# Substitutions in a minibinder against UPF0102 protein KC503_33610

The target is UPF0102 protein KC503_33610 from Myxococcia.

Target sequence: MPADGPSTHERGRRGEQIAVDLLRQSGYRIVERNYRWAGGEIDIIAAEGDTLCFVEVRTRQDDERGDPLETVSAHKQRQIVRAARLYLADHDVGDSYVRFDVVGIVYEPEPRAVLIRGAFDAPSNW

Starting binder: SAMREFLRMFKGVKTDAQNLALLEKLKAMLAGMSEEERERFQEQFEALFGEDVPDEGLSPEEKMIKRYIKRIRYVIQAFVQ

Structure prediction before any mutation:
């Protein structure tokens, strides 16, 4: 470990790699990482069988209470959904099902990750 | 009107490449609109394309056009919401 521990930026990169490793071990195929659109970003896009998964990677914040596995805020869900819509517009995914997943990462006391399939639903007007 | 311009462009779409080009033009059009104009555009689009036609009995070409409309809808929704 570095003497002062990883910075927030380094934790973000480390957390994403931990999430990628967990997803691959769980049978996912990574399609794309760090998809960006103005006003939104998707950390990982991956396939699990016939399902295209938009994956958010979350870590505990020093100034927050609770678990990175807490429900994604409504605001964050809207940002993810907007970016997902633009991805789906630009890519013909055929008859794939769509799902929104979360990987929660806890670094202390040691790194561990939890995959939550279907952490939130697509909007009803999807 | 913006809807007439969209319809003229969409009429000519026969391939995935043409649809992708349409989507880029549509994004540019929507980006230049006010929130009210985007909502009106969405209402007009759904009045024309809002019926969900089941895949059963559709030709491969009709299924392709249905997918193009679905992708166009995704763009519109992203700019309205």
């Amino acid at each position: 470990m570095p003497a002062d521990g990883p910075s927030t930026h380094e934790r973000g990169r480390r957390g994403e790699q931990i999430a990628v490793d967990l997803l691959r071990q769980s049978g996912y195929r990574i399609v794309e990482r760090n998809y960006r659109w103005a006003g939104g970003e998707i950390d990982i896009i991956a396939a699990e069988g016939d399902t295209l998964c938009f994956v958010e990677v979350r870590t505990r914040q020093d100034d927050e209470r609770g678990d990175p596995l807490e429900t994604v805020s409504a605001h964050k869900q809207r940002q993810i959904v907007r970016a997902a819509r633009l991805y789906l517009a630009d890519h013909d995914v055929g008859d794939s099902y769509v799902r929104f997943d979360v990987v929660g990462i806890v670094y202390e006391p040691e790194p561990r990750a939890v995959l939550i399939r279907g952490a939130f639903d697509a909007p009803s007007n999807w | 009107s913006a809807m007439r311009e969209f319809l003229r462009m969409f009429k000519g779409v026969k391939t995935d490449a043409q649809n992708l080009a349409l989507l880029e033009k549509l994004k540019a059009m929507l980006a230049g609109m006010s929130e009210e104009e985007r909502e009106r555009f969405q209402e007009q689009f759904e009045a024309l394309f809002g019926e969900d036609v089941p895949d059963e009995g559709l030709s491969p070409e009709e299924k392709m056009i249905k997918r193009y409309i679905k992708r166009i809808r995704y763009v519109i929704q992203a700019f309205v919401q």

All structures and binding effects here are computed rather than measured, so any of them may be mistaken.

## Trial 1

Problem: What does Y74G, in helix 4, do to the starting binder?

Solution: It scores far below the start, which remains the incumbent. Binder Y74 rests against target R85, L88, A89 and W126, whereas the glycine variant has no reliable placement. Removing the ring probably empties a central packing site, and glycine may also loosen the helix.

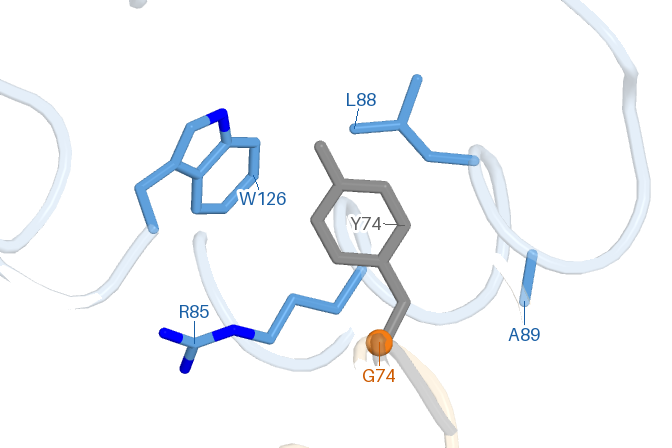
Y74G on the earlier pose, with the old side chain in gray, the new residue in orange, and target R85, L88, A89 and W126 in blue. Only one of the repeated predictions is pictured each time, with dashes for its possible hydrogen bonds; only those that persist from model to model count as bonds in the text.

## Trial 2

Problem: How does the binder fare with E24P in helix 2?

Solution: The substitution is expected to reduce affinity sharply and is dropped. Binder E24 lies near the similarly negative target D90, yet replacing it with proline leaves the binding mode uncertain. Proline lacks the backbone hydrogen that a helix uses, a cost that plausibly outweighs any relief from repulsion.

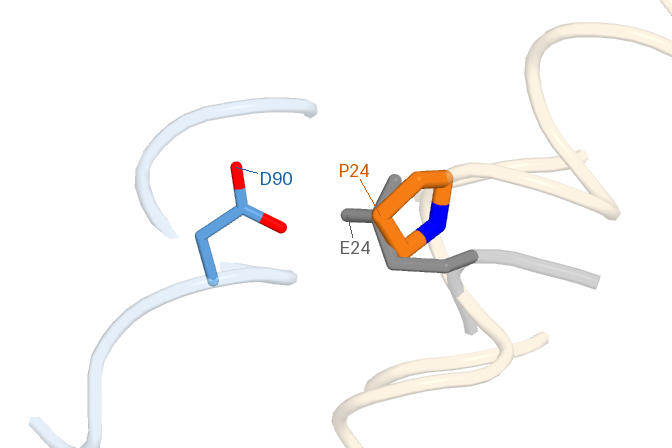
E24P beside target D90.

## Trial 3

Problem: What follows from Q81Y at the binder's C-terminus?

Solution: The variant scores above the start and becomes the incumbent. Binder Q81 hydrogen-bonds to target R85, while Y81 uses its backbone to bond to target R82. Since the ring does not make that bond, it may help indirectly, by settling the chain end against the target helix.

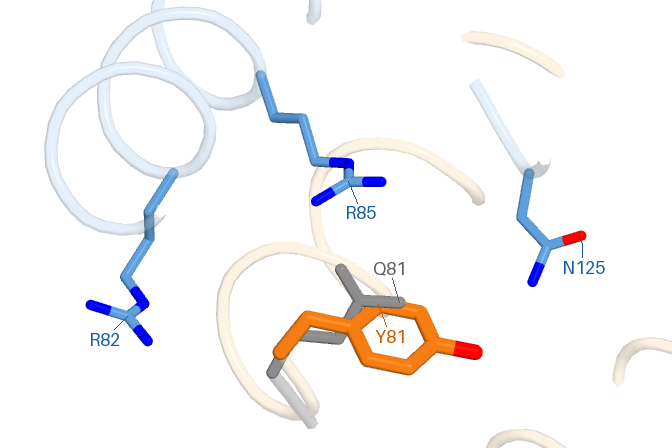
Q81Y with target R82, R85 and N125.

## Trial 4

Problem: K27Y/V53I/Y81N alters helix 2, a loop and the terminus. Which way does the prediction move?

Solution: The modelled interaction gets much weaker, so the incumbent stays. In the incumbent, K27 forms a salt bridge with target D90, Y81 bonds to target R82, and V53 has no lasting partner. The variant cannot be placed with certainty. Losing the charge pair is one plausible cause, but the substitutions are not tested separately.

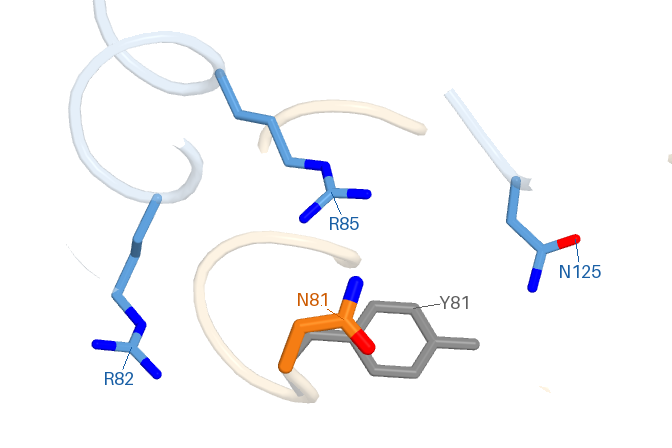
Y81N on the earlier pose, near target R82, R85 and N125.

## Trial 5

Problem: What happens when helix 4 takes R71E/A78S?

Solution: By the model, this variant is far less likely to bind, and it is discarded. Binder R71 hydrogen-bonds to the backbone of target A89 and leans on A89 and D92. Binder A78 touches target L86 and bonds through its backbone to target R82. No convincing complex emerges afterwards. Glutamate may be repelled by D92, and polar serine may suit L86 poorly.

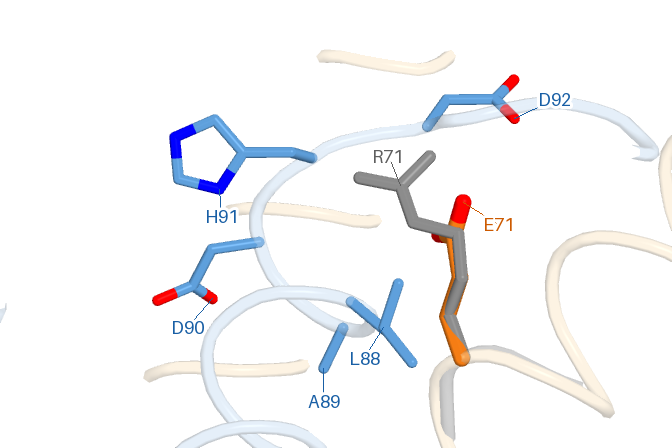
R71E on the earlier pose, beside target L88 through D92.

## Trial 6

Problem: L20Y/Y74V adds a ring to helix 2 and takes one from helix 4. What is the net effect?

Solution: The pair scores far below the incumbent and is not kept. Binder L20 had lain against target D90, and Y74 against the patch around target W126, but the variant's position is unresolved. Short, branched valine probably cannot fill the tyrosine's place, echoing Y74G, although L20Y may contribute.

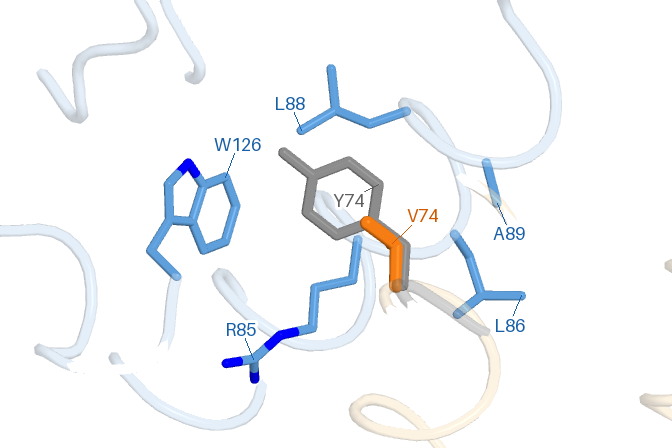
Y74V on the earlier pose, with target R85, L86, L88, A89 and W126.

## Trial 7

Problem: Where does F79M/Y81F, at the end of helix 4 and just beyond, leave the design?

Solution: It scores below the incumbent, which is retained. Binder F79 meets target W37, a contact that methionine does not sustain. F81 lies against target R82 without the backbone hydrogen bond that Y81 makes. Either the missing aromatic pairing or the missing bond could explain the decline.

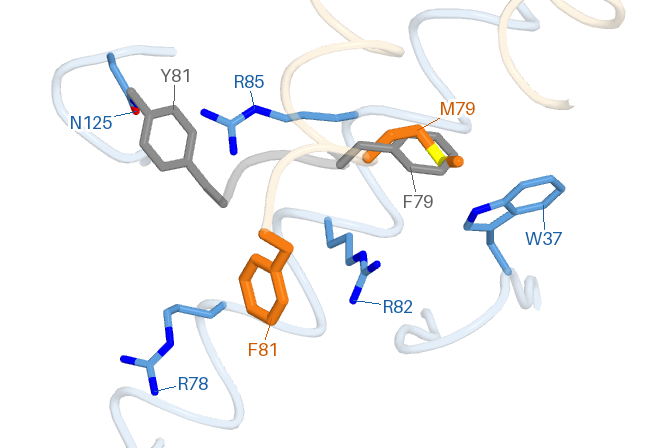
F79M/Y81F with target W37, R78, R82, R85 and N125.

## Trial 8

Problem: What does R71E in helix 4 do by itself?

Solution: It is expected to reduce affinity greatly and is rejected. The binder adopts a different pose, in which E71 has no steady partner to replace the arginine's contacts with target A89 and D92. This charge reversal thus suffices for a large loss without A78S, probably because that stretch of the target is acidic.

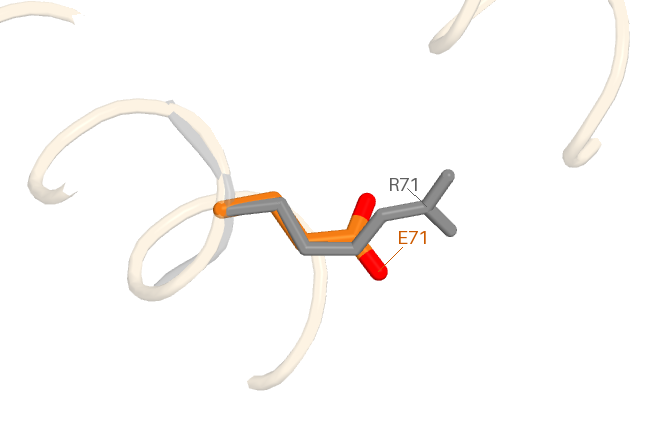
R71E, with the earlier binder overlaid on the variant's pose.

## Trial 9

Problem: K14R/N19F/Q77K spans a loop, helix 2 and helix 4. How does it compare with the incumbent?

Solution: The modelled interaction gets stronger, and all three substitutions are carried forward. Binder K77 gives up the glutamine's hydrogen bond to target R85 but still lies along that residue. It keeps the bond to the backbone of target N125 and adds one to that of W126, the target's last residue.

Binder positions 14 and 19 make no persistent contact before or after, while the close approach of binder D16 to target D92, both negative, disappears. Lysine's long, positive side chain seems suited to the backbone oxygens, but it cannot be credited alone.

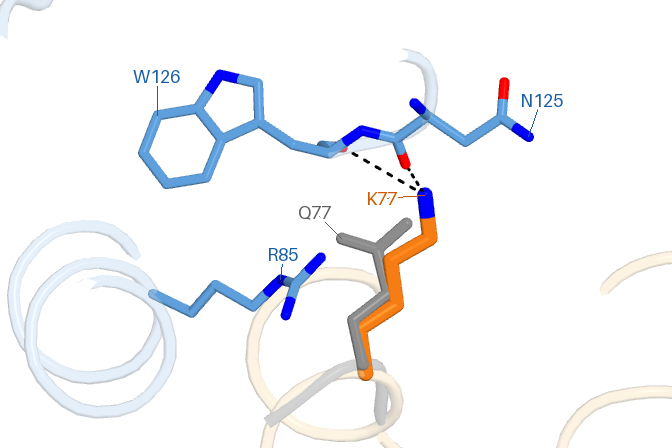
Q77K with target R85, N125 and W126.

## Trial 10

Problem: What should we expect of R67G/F79H/Y81F, in helix 4 and at the terminus?

Solution: Binding becomes far less likely, by the model, and the incumbent stands. Before the change, binder R67 pairs with target D92, F79 meets target W37, and Y81 only grazes target R82. Afterwards, no dependable arrangement is found. Glycine cannot form the salt bridge and histidine is more polar than phenylalanine, so several losses may add up.

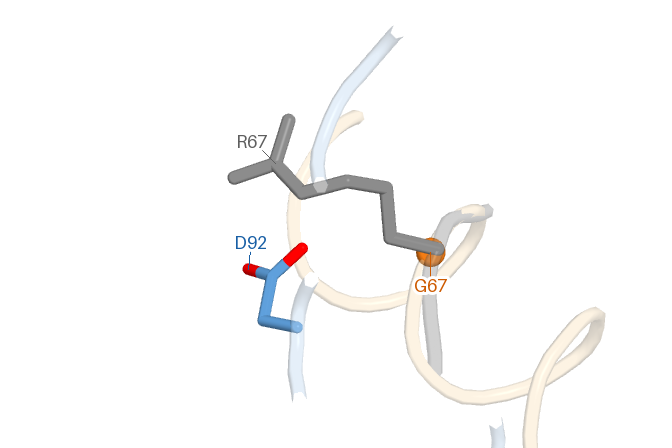
R67G on the earlier pose, next to target D92.

## Trial 11

Problem: How does the same region respond to Y74H/K77I/Y81F?

Solution: The set is expected to reduce affinity and is left behind. Binder H74 retains packing with target R85, L88 and W126 and gains a hydrogen bond to R85, but loses A89. I77 still touches R85, though its hydrocarbon side chain cannot bond to the backbone of target N125 or W126. F81 sits more fully against target R82 than Y81 does. The gains apparently do not cover the losses.

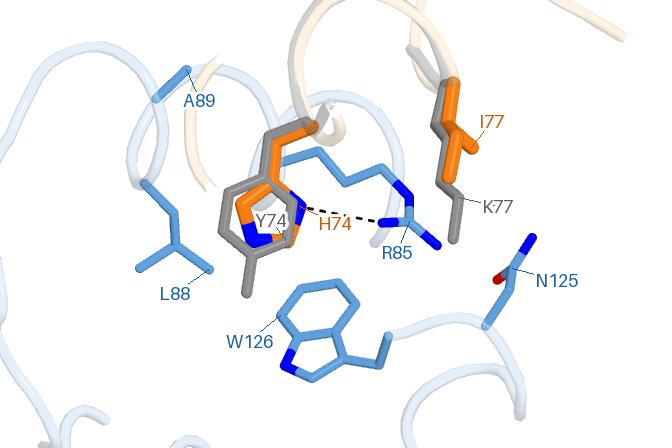
Y74H/K77I among target R85, L88, A89, N125 and W126.

## Trial 12

Problem: What if those positions take Y74D/K77S/Y81E?

Solution: The variant scores far below the incumbent and is dropped. Acidic residues might seem to complement target R82 and R85, but no trustworthy complex results. Aspartate probably cannot replace the broad packing of binder Y74, and serine may be too short to reach the target backbone as K77 does. Each substitution's share is unknown.

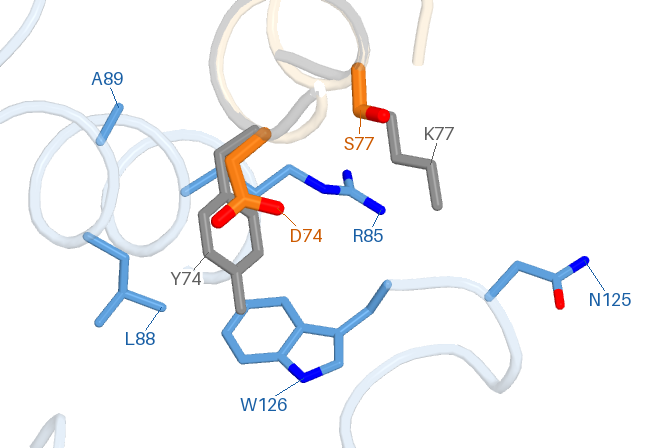
Y74D/K77S on the earlier pose, with target R85, L88, A89, N125 and W126.

## Trial 13

Problem: How does R71H, alone in helix 4, affect the prediction?

Solution: The modelled interaction gets much weaker, so arginine stays. Where R71 engages target A89 and D92, the histidine variant has no well-defined placement. Histidine is shorter and mostly neutral, which suggests that avoiding negative charge is not enough here: reach, positive charge or both seem to matter.

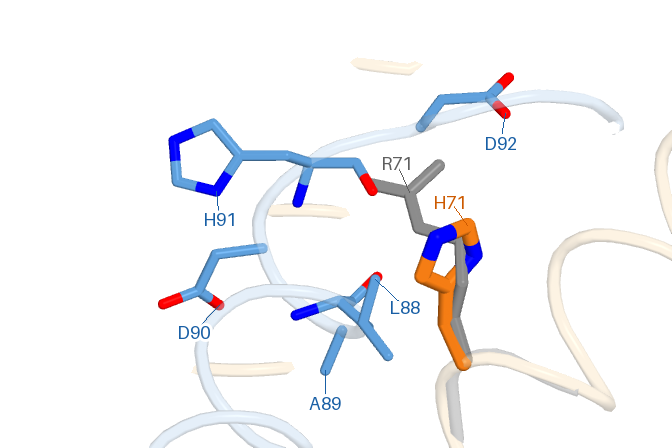
R71H on the earlier pose, alongside target L88 through D92.

## Trial 14

Problem: What comes of adding two helix 2 substitutions, to give L20A/L23M/R71H?

Solution: This design is far less likely to bind than the incumbent, by the model, and is set aside. Binder L20 and L23 ordinarily rest on target D90 and A89, near the R71 site, but the variant's contacts cannot be assigned reliably. Since R71H alone brings a large loss, we learn little about the leucines.

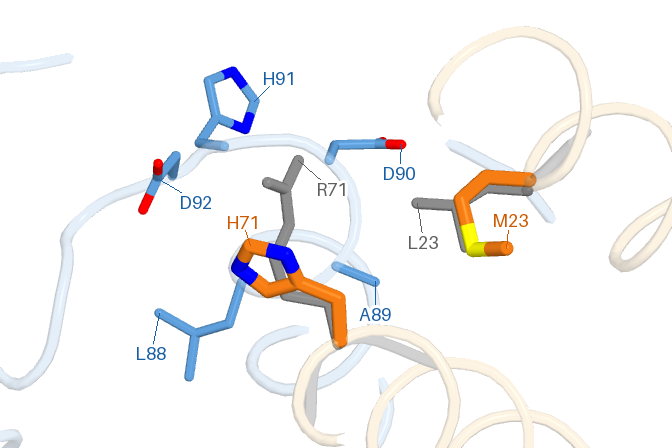
L23M/R71H with target L88 through D92.

## Trial 15

Problem: R71V/K77L/Y81F makes helix 4 and the terminus more hydrophobic. What is the result?

Solution: It is expected to reduce affinity substantially, and the incumbent holds. The binder sits differently, and none of the new residues keeps a stable contact with the target. Valine and leucine cannot supply the side-chain hydrogen bonds that R71 and K77 offer the target backbone, which may be what holds the helix in register.

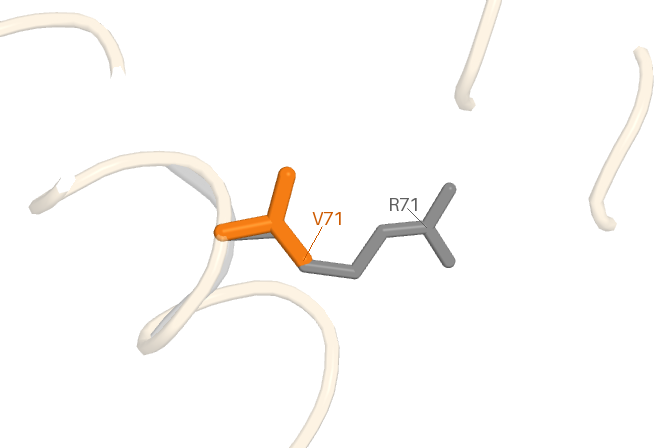
R71V, with the earlier binder superimposed on the variant's pose.

## Trial 16

Problem: What is the effect of Q42L/E51K, in helix 3 and a loop?

Solution: The pair is expected to enhance affinity and joins the incumbent. Neither position contacts the target consistently, before or after. Elsewhere, binder Y81 gains packing against target N125, while K77 loses its bond to the backbone of target W126. These contacts do not clearly explain the gain, which might come from the binder's fold or overall charge.

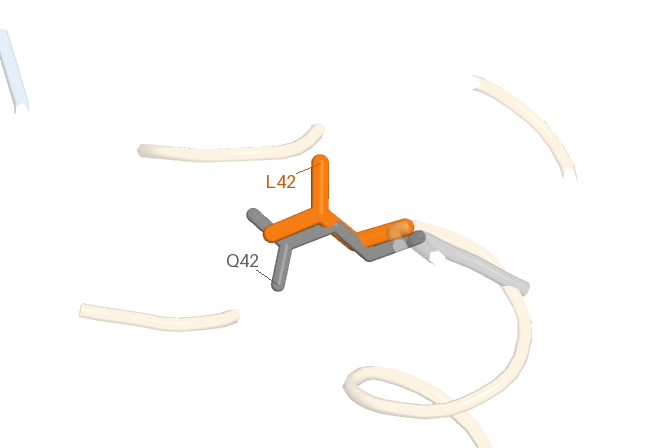
Q42L, with no target residue near enough to draw.

## Trial 17

Problem: How does the design fare with Y81A at its terminus?

Solution: It scores below the incumbent, and tyrosine is kept. Alanine retains neither the backbone bond to target R82 nor the packing against target N125. Binder R67 picks up a contact with target G94, apparently too little to compensate. The large side chain may help hold the terminal backbone in place.

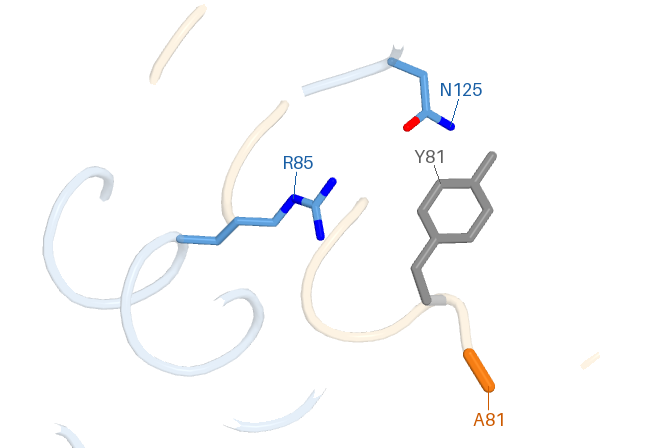
Y81A with target R85 and N125.

## Trial 18

Problem: Y81Q restores the original terminal residue. What does that do in the present background?

Solution: The modelled interaction gets weaker, leaving the incumbent unchanged. Glutamine only brushes target R82 and R85, whereas tyrosine bonds to R82 and rests on target N125. This agrees with trial 3 and suggests that the ring seats the terminus better than a flexible amide does.

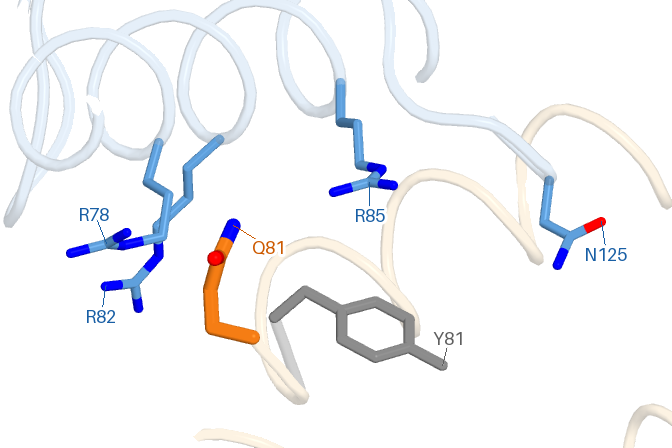
Y81Q with target R78, R82, R85 and N125.

## Trial 19

Problem: What does K27Y/R71L/K77E do across helices 2 and 4?

Solution: It scores far below the incumbent and is rejected. Binder K27 had paired with target D90, R71 had engaged target A89 and D92, and K77 had bonded to the backbone of target N125. With these positive side chains gone, the model settles on no clear complex. The other results at position 71 make R71L a likely contributor, though it is not isolated here.

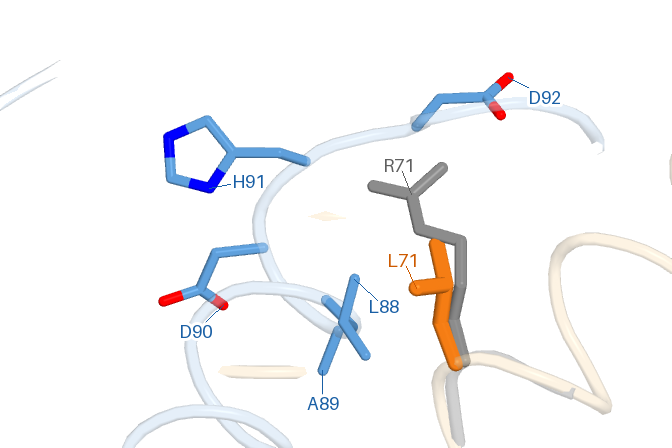
R71L on the earlier pose, facing target L88 through D92.

## What the target wants from a binder

The best design is the incumbent from trial 16, carrying K14R/N19F/Q42L/E51K/Q77K/Q81Y. It scores far above the start, and its interface is predicted with confidence.

Final binder: SAMREFLRMFKGVRTDAQFLALLEKLKAMLAGMSEEERERFLEQFEALFGKDVPDEGLSPEEKMIKRYIKRIRYVIKAFVY

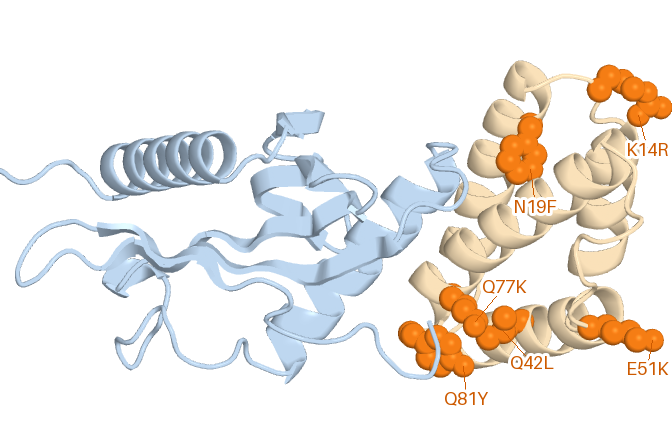
The final complex, with the target in pale blue, the binder in pale orange and the substituted side chains as orange spheres.

The predictions favor an interface carried by binder helix 4, with the clearest evidence at positions 71 and 74. Position 71 suits arginine, a long, positive hydrogen-bond donor that reaches target A89 and D92. Position 74 suits a broad aromatic ring across target R85, L88, A89 and W126. Just past the helix, position 81 prefers tyrosine to alanine or glutamine, next to target R82 and N125.

Other preferences rest on combined substitutions and are less certain. The favored designs keep binder K27 and R67 opposite target D90 and D92, and the best uses K77 to reach the backbone of target N125. Nonpolar binder residues L20, L23 and A78 supply packing, with F79 against target W37. Substitutions away from the interface can also improve predicted binding.

The predictions argue against acidic or shorter residues at position 71, small residues at 74, proline at 24 within helix 2, and stripping positive side chains from the face that meets the target's aspartates.